User: The target is an HPt domain-containing protein from Flavobacteriaceae.

Target sequence: MEVPNTNYIKQLAGDDIAFEQQFITILKDEFPAEYKEYFEHVENDSYKETALIVHKIKHKFNILGLEESYHLAQAYEADLLLKKTVKAPEFKAVLDMVGDYIEKM

Starting antibody Fv, with heavy (H:) and light (L:) chains each numbered sequentially: VH: QVQLQQSGAELVRPGTSVKVSCKASGYTFDDYDMEWIKQRPGQGLEWIGVIVPYFGLTNYNEKFRVKATLTADKSSSTAYMQLSSLTSDDSAVYFCARVYDYYWGQGTLVTVSA VL: DIVMTQAAPSVPVTPGESVSISCRSSKSLLYSAGEYLLFWFLQRPGQSPQVLIYRASERFSGVPDRFSGSGSGTAFTLRISRVEAEDVGVYYCMQALKAPRTFGSGTRLEIK

A model of the two together, with the target as the first chain:
Amino acid sequence: MEVPNTNYIKQLAGDDIAFEQQFITILKDEFPAEYKEYFEHVENDSYKETALIVHKIKHKFNILGLEESYHLAQAYEADLLLKKTVKAPEFKAVLDMVGDYIEKM
Amino acid sequence: QVQLQQSGAELVRPGTSVKVSCKASGYTFDDYDMEWIKQRPGQGLEWIGVIVPYFGLTNYNEKFRVKATLTADKSSSTAYMQLSSLTSDDSAVYFCARVYDYYWGQGTLVTVSA
Amino acid sequence: DIVMTQAAPSVPVTPGESVSISCRSSKSLLYSAGEYLLFWFLQRPGQSPQVLIYRASERFSGVPDRFSGSGSGTAFTLRISRVEAEDVGVYYCMQALKAPRTFGSGTRLEIK
């Protein structure tokens, strides 16, 4: 089971602590609003807007080493443009896990 | 199909600047980060740095921190590397490469000639 | 910085035979359980490097199965069986564990 981590961030940062901290700051600044926006769009059955926010969120899965979750998000994004939501429960599970991880960072 | 198309060869004078481009196609530009690598005959391959286009973050090999500036333009799916204060040591082939799975551009020859 | 060493600058081979190319790192390249961030590239004359092997042992899409990678920790090997004329070029290892990315000095494959 895939868990979020900072290994990719550290790979790119090497010994540059400021670079690593910039990444973490951006994640903490952006993710809570994106999380909220996702659920607002889902609640309103706004499929196109949901796909757009999923597109933004999936980048953070890559940064956090969540390769399988990134692919889930890609498939879910494509499904949403066809008004299909079967992957929504799995995507929510990933969002909750990532939200918890980012908060404790 | 993933492709990285770099700009053409440059012949430039010492003390000037040059900007090399790397246009991506076949994938969503912001999904992957981009690295730049220098190759001189007899010197092997040297990593210059990385740009994270989605966040606009850059990191550099300390040897190149003053020499190179990495930028990206999401709207054109293009990464750029600018080399400043050119000397003969900067004459090389420069490559862009997509981070993680390392699809490489075809290379850009930069020749610094007095 | 992690130093990558390819001790052999060239390796001669007779077509149809097998050859091995070695690479060592100054630190373990272990990323996660069983995964080592070591790449092998082939650069043919006048071309850019192209990926052969990633994660020490995974063949990149479209790479023939006569190329194989092995190793762990700090010692890695690229094996080429049934060498063909098109395999001529310089083989580089690279570590992707920690910036700056660093490369071995290259090993040229030469047909006898």

Model: Every structure and binding outcome here is predicted by computation, and none is measured.

User: The first trial is L:p.Arg101Val, in CDR-L3, where the arginine hydrogen-bonds to the backbone of target Gln11. What happens?

Model: The modelled interface improves, making this design the incumbent. L:Val101 has no stable target contact, but L:Ala96 gains a backbone hydrogen bond to Gln11, and some heavy-chain contacts shift. Removing a long, charged side chain may let the loop settle differently against the target.

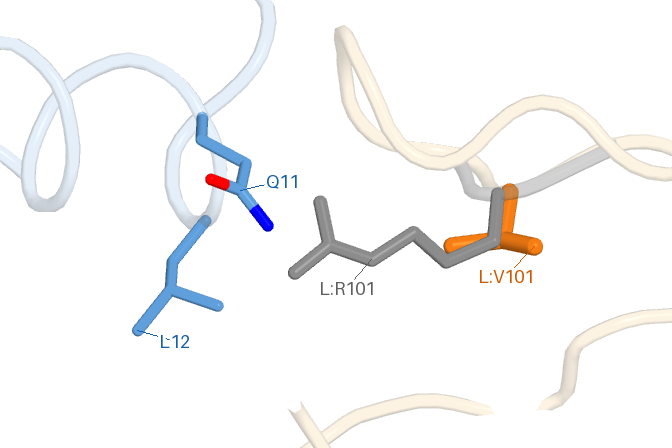
L:p.Arg101Val beside Gln11 and Leu12, with the old side chain gray, the new one orange and target residues blue. Here and below, any dashes link polar atoms that lie close in one sampled model; the text goes by what most predictions agree on, which may be fewer bonds.

User: What about H:p.Val50Met with H:p.Tyr54His? In CDR-H2, the valine rests on target Leu12 and the tyrosine on His59.

Model: The predicted effect is strongly negative. No reliable binding arrangement emerges, so there are no new contacts to read. Methionine may be too long for the space beside Leu12, but either mutation could be responsible.

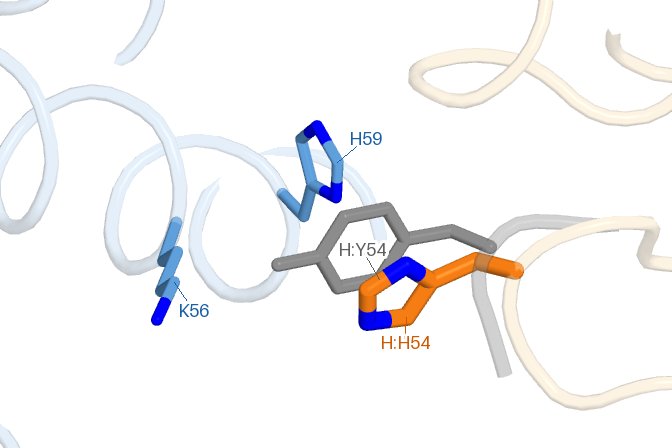
H:p.Tyr54His with target Lys56 and His59.

User: Next come H:p.Phe55Tyr and L:p.Val101Phe. The CDR-H2 phenylalanine lies against Ile26, His59 and Ile63, while the valine has no regular partner.

Model: This pair is predicted to boost binding and becomes the incumbent. H:Tyr55 packs against Phe23 and Ile26 and hydrogen-bonds to Lys60. L:Phe101 reaches Gln11, and L:Ala99 now meets Leu12. Tyrosine plausibly suits a hydrophobic patch with a polar edge, while phenylalanine may fill space that valine leaves empty. Their contributions cannot be separated.

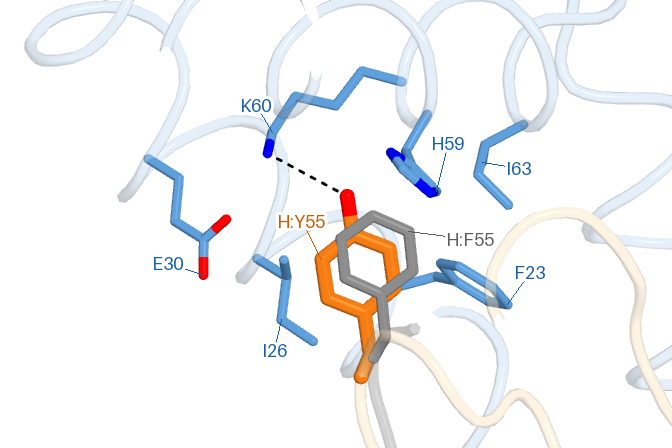
H:p.Phe55Tyr among target Phe23, Ile26, Glu30, His59, Lys60 and Ile63.

User: How do H:p.Asn59Trp and L:p.Ala96Leu fare? The asparagine hydrogen-bonds to the backbone of Leu12 and Ala13 and touches Phe19. The alanine's backbone bonds to Gln11.

Model: They are expected to reduce affinity sharply, and the complex cannot be placed with confidence. Both add bulk where the binder comes close to the target, and tryptophan cannot reproduce the bonding of asparagine's amide. Either could be the cause.

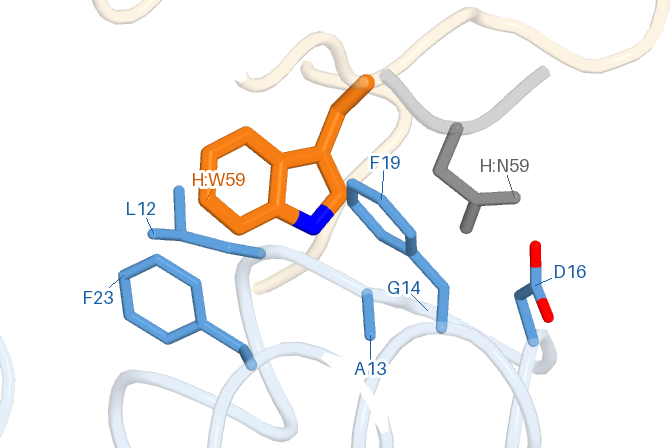
H:p.Asn59Trp near target Leu12, Ala13 and Phe19.

User: Consider H:p.Tyr100Phe with L:p.Tyr31His. The CDR-H3 tyrosine only grazes Glu67, and the CDR-L1 tyrosine sits against Asn7.

Model: The result is inferior by the score. H:Phe100 packs against Tyr8 and Gln11, and L:His31 keeps the Asn7 contact while adding a hydrogen bond to it. Elsewhere, H:Asp31 gains a salt bridge to Lys58, but H:Arg65 loses its bridge to Asp16. The binder seems to shift, perhaps giving up more than it gains.

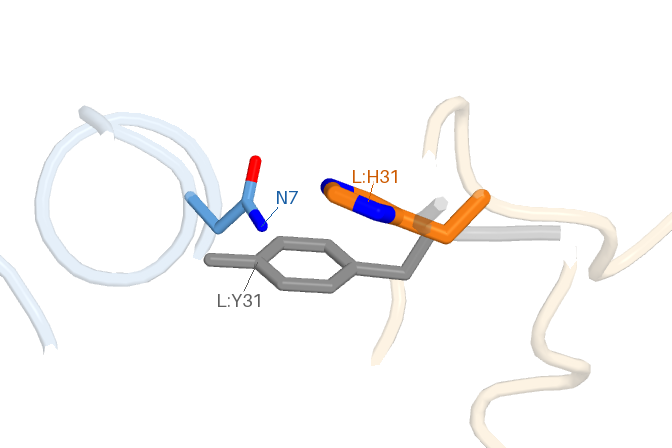
L:p.Tyr31His at target Asn7, with the old binder laid onto the new pose.

User: And H:p.Tyr54Leu with H:p.Thr58Lys? The tyrosine leans on His59, and the threonine, also in CDR-H2, brushes Phe19.

Model: The predicted effect is neutral, so the incumbent stays. H:Leu54 still covers His59, H:Lys58 remains at the fringe of Phe19, and H:Tyr55 picks up Ile63. Packing against His59 apparently does not require an aromatic ring.

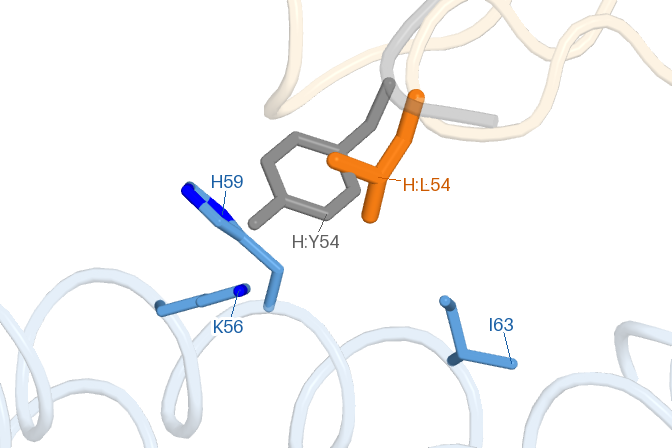
H:p.Tyr54Leu with target Lys56, His59 and Ile63.

User: What does L:p.Phe101Tyr do on its own? The phenylalanine packs against Gln11.

Model: The modelled interface deteriorates severely. L:Tyr101 only skims Gln11 and Leu12. A hydroxyl is the sole difference, which suggests that this site lacks the room or the hydrogen-bond partner for it.

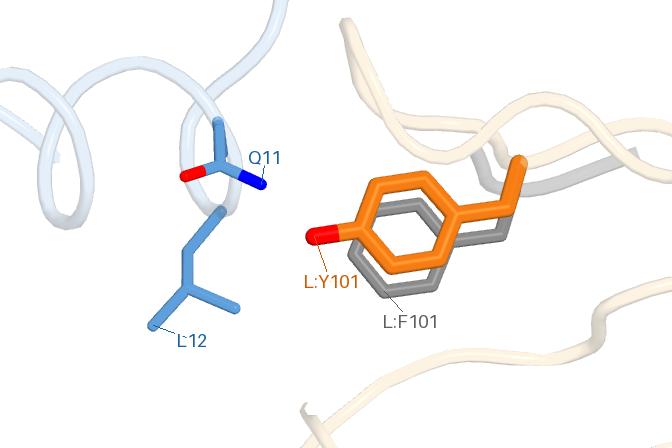
L:p.Phe101Tyr beside target Gln11 and Leu12.

User: And L:p.Phe101Ile, replacing that same ring against Gln11?

Model: It is predicted to diminish binding greatly. L:Ile101 makes no lasting target contact, and L:Ala99 loses Leu12, although H:Val99 gains Tyr8. The flat ring may support the loop better than a branched chain. Valine also lacks contact yet beats arginine in the earlier design, so lost contact may not explain the whole drop.

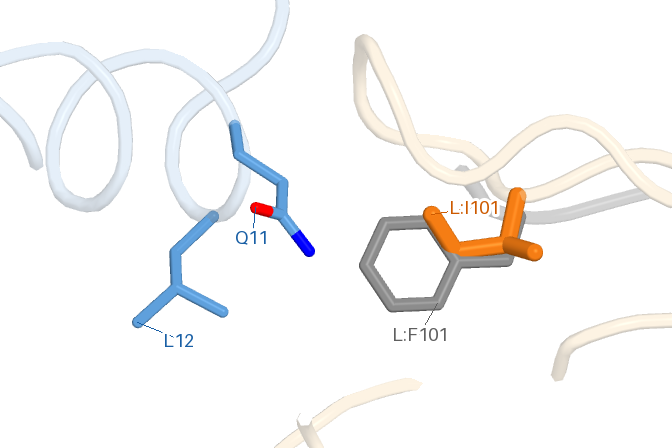
L:p.Phe101Ile beside target Gln11 and Leu12.

User: The next trial combines H:p.Thr58Ala and H:p.Tyr100Asp. The old residues make only glancing contact, with Phe19 and Glu67 respectively.

Model: The combination is expected to enhance affinity and takes over as the incumbent. H:Ala58 still just brushes Phe19, and H:Asp100 has no persistent partner. H:Tyr55 gains Ile63, while H:Leu57 loses Ile26. These contacts do not explain the gain, and neither mutation can claim it alone.

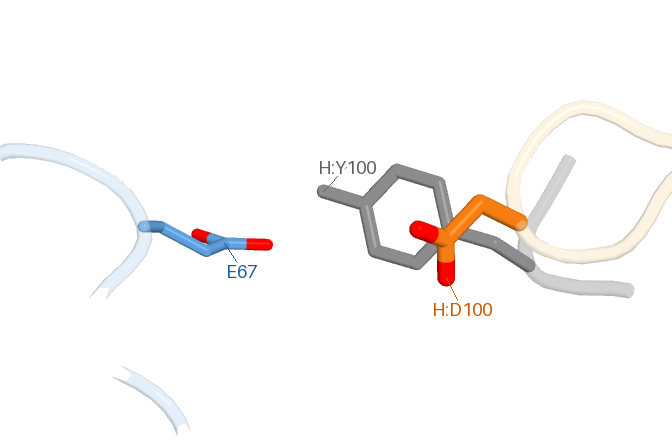
H:p.Tyr100Asp with target Glu67.

User: What about H:p.Leu57Ile, in CDR-H2? The leucine lies against Gln22 and Phe23.

Model: Predicted binding is essentially unchanged, and the leucine stays. H:Ile57 keeps both partners and adds Phe19. This largely hydrophobic surface seems to accept either isomer.

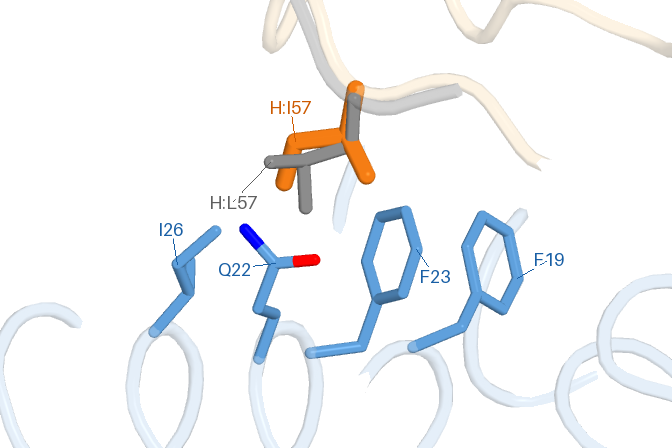
H:p.Leu57Ile among target Phe19, Gln22, Phe23 and Ile26.

User: Now take H:p.Tyr54Gln with L:p.Ala99Tyr. The tyrosine covers His59. The CDR-L3 alanine touches Leu12 and shares a backbone-to-backbone hydrogen bond with Gln11.

Model: This design is far inferior by the score. Both new residues keep those interactions, and H:Tyr55 and H:Leu57 even gain packing, so the contacts do not account for the loss. A large ring may strain the close approach at L:99, but the polar glutamine could also be at fault.

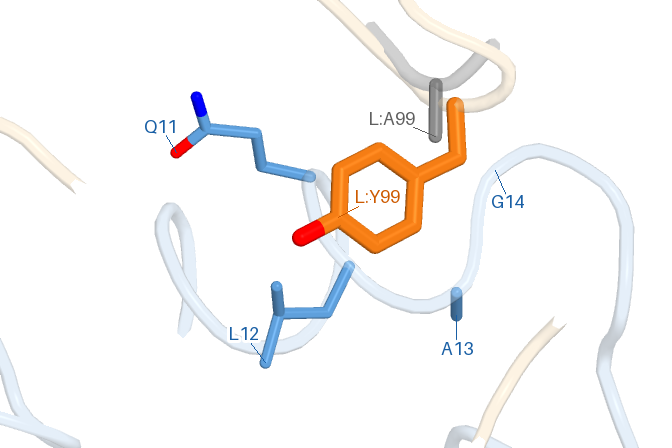
L:p.Ala99Tyr beside target Gln11, Leu12, Ala13 and Gly14.

User: How does L:p.Leu97Val do? This CDR-L3 leucine hardly reaches Gln11.

Model: The modelled interface is about as good as before, and the incumbent stands. L:Val97 is equally peripheral. L:Tyr31 gains hydrogen bonds to Gln11 and the Tyr8 backbone, and packs against Gln11, with no net benefit. Such bonds may merely replace bonds to water.

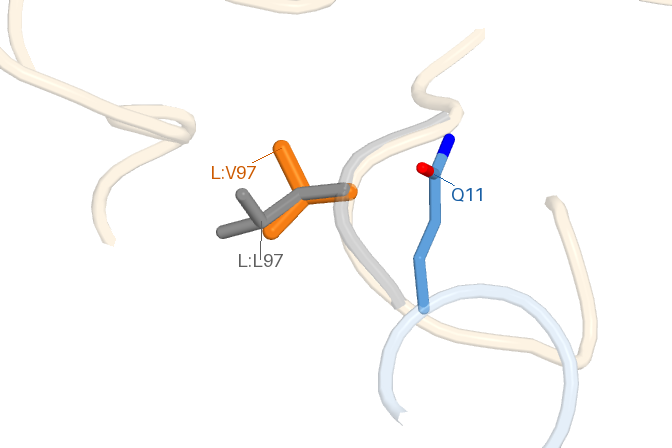
L:p.Leu97Val with target Gln11.

User: And H:p.Asp33Pro? That CDR-H1 aspartate hydrogen-bonds to Tyr8.

Model: The predicted effect is negligible, so the aspartate is kept. H:Pro33 packs against Tyr8, and H:Asp100 now touches and hydrogen-bonds to that residue, while H:Val50 loses Leu12. The second aspartate may be compensating for the first.

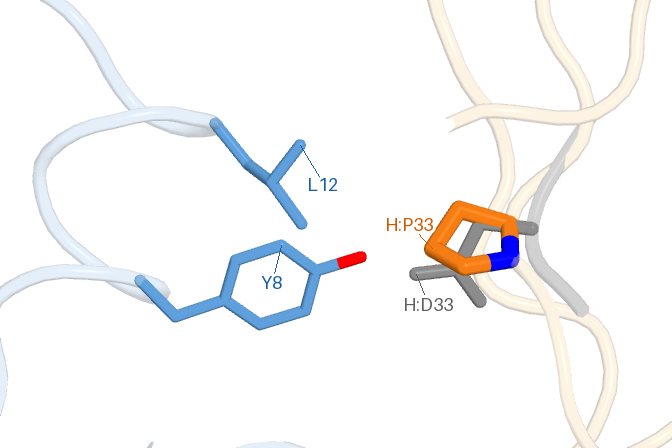
H:p.Asp33Pro near target Tyr8 and Leu12.

User: Suppose H:p.Leu57Ile is paired with L:p.Ser32Lys. The leucine contacts Gln22 and Phe23, and the CDR-L1 serine has no consistent partner.

Model: Expected affinity stays level, as does the choice of incumbent. H:Ile57 again adds Phe19, and H:Asp33 gains packing against Tyr8. L:Lys32 finds no stable contact, so its charge probably matters little.

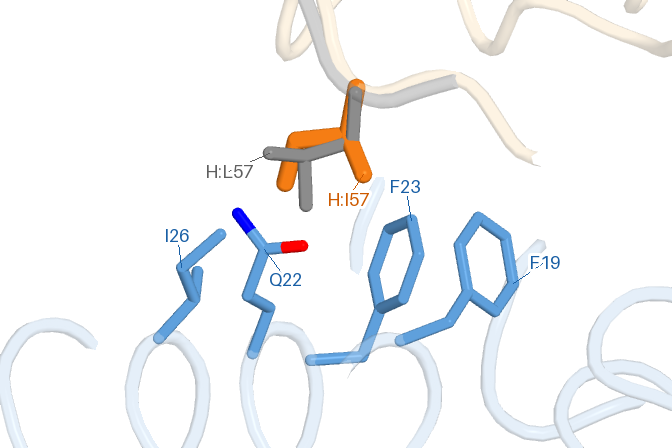
H:p.Leu57Ile with target Phe19, Gln22, Phe23 and Ile26.

User: What about L:p.Ser57Thr with L:p.Leu97Val? The CDR-L2 serine does not engage the target steadily, and the leucine grazes Gln11.

Model: By the score it is a near tie, and neither mutation is kept. L:Thr57 stays disengaged, L:Val97 stays marginal, and L:Tyr31 gains the same contacts as with the valine alone. Conservative changes at the rim appear to be tolerated.

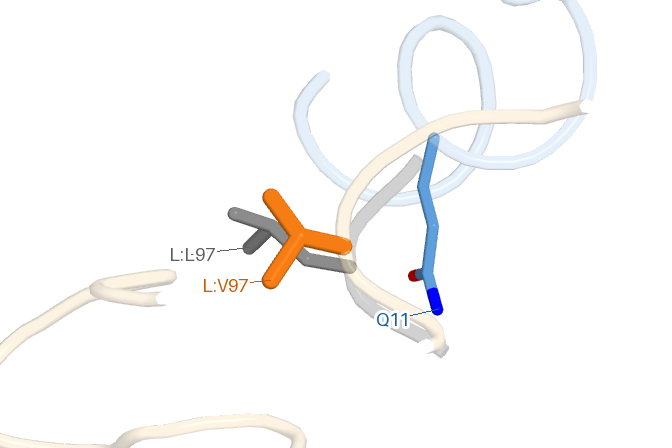
L:p.Leu97Val next to target Gln11.

User: Then there is H:p.Asp33Met with L:p.Ala99Tyr. The aspartate bonds to Tyr8, and the alanine has its Gln11 backbone bond and Leu12 contact.

Model: The pair is predicted to diminish binding drastically. H:Met33 packs against Tyr8 and Leu12. L:Tyr99 touches Gln11 and Leu12 but loses the backbone bond, while H:Val50 loses Leu12 and H:Val52 loses Phe23. Crowding around Leu12 is a plausible cause. Both designs carrying L:Tyr99 fare badly, making it a suspect, though it is never tried alone.

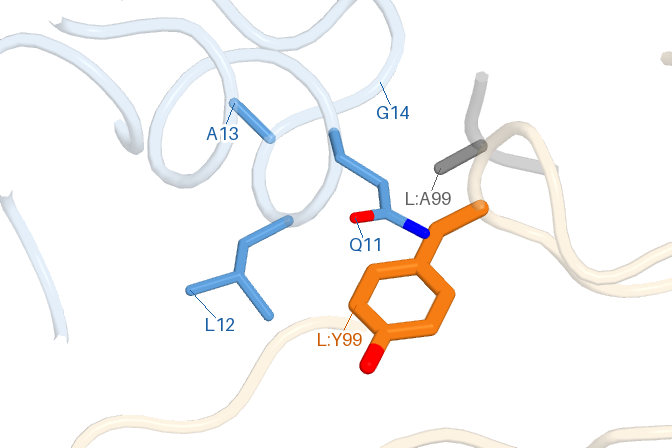
L:p.Ala99Tyr with target Gln11, Leu12, Ala13 and Gly14.

User: Which design is best overall?

Model: The incumbent from the ninth trial, which carries H:p.Phe55Tyr, H:p.Thr58Ala, H:p.Tyr100Asp and L:p.Arg101Phe. It is far superior to the start by the score, and its interface is predicted with confidence.

Final sequence: VH: QVQLQQSGAELVRPGTSVKVSCKASGYTFDDYDMEWIKQRPGQGLEWIGVIVPYYGLANYNEKFRVKATLTADKSSSTAYMQLSSLTSDDSAVYFCARVDDYYWGQGTLVTVSA VL: DIVMTQAAPSVPVTPGESVSISCRSSKSLLYSAGEYLLFWFLQRPGQSPQVLIYRASERFSGVPDRFSGSGSGTAFTLRISRVEAEDVGVYYCMQALKAPFTFGSGTRLEIK

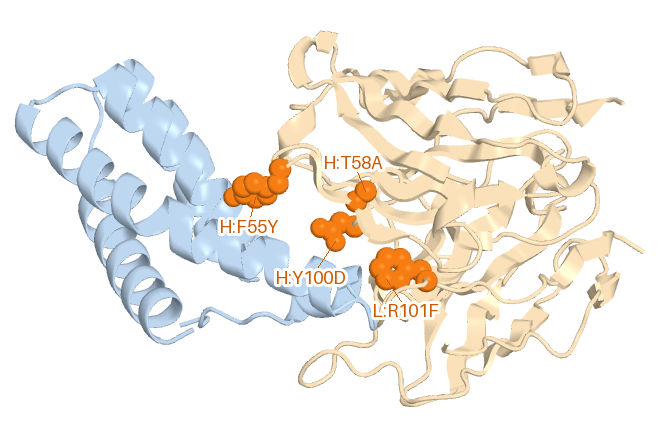
The whole final complex, with the target pale blue, the binder pale orange and side chains that differ from the start as orange spheres.

User: What does this target want from a binder?

Model: The predictions favor hydrophobic cover for the target's Phe23, Ile26 and Ile63. H:Tyr55 supplies it while bonding to Lys60, with H:Val52 and leucine or isoleucine at H:57 also meeting Phe23. Tyrosine or leucine at H:54 can cover His59.

Around target Gln11 to Ala13, they favor a close fit: phenylalanine at L:101, the compact H:Val50, L:Ala96 and L:Ala99, and H:Asn59 bonding to the target backbone. Salt bridges join H:Asp31 to Lys58, H:Arg65 to Asp16 and L:Lys98 to Asp15, though no mutation tests them directly. H:33, H:58, L:32, L:57 and L:97 each tolerate some change.

The predictions most clearly disfavor tyrosine and isoleucine at L:101. Extra bulk at H:50, H:59, L:96 or L:99 also looks best avoided, although that evidence comes only from paired mutations.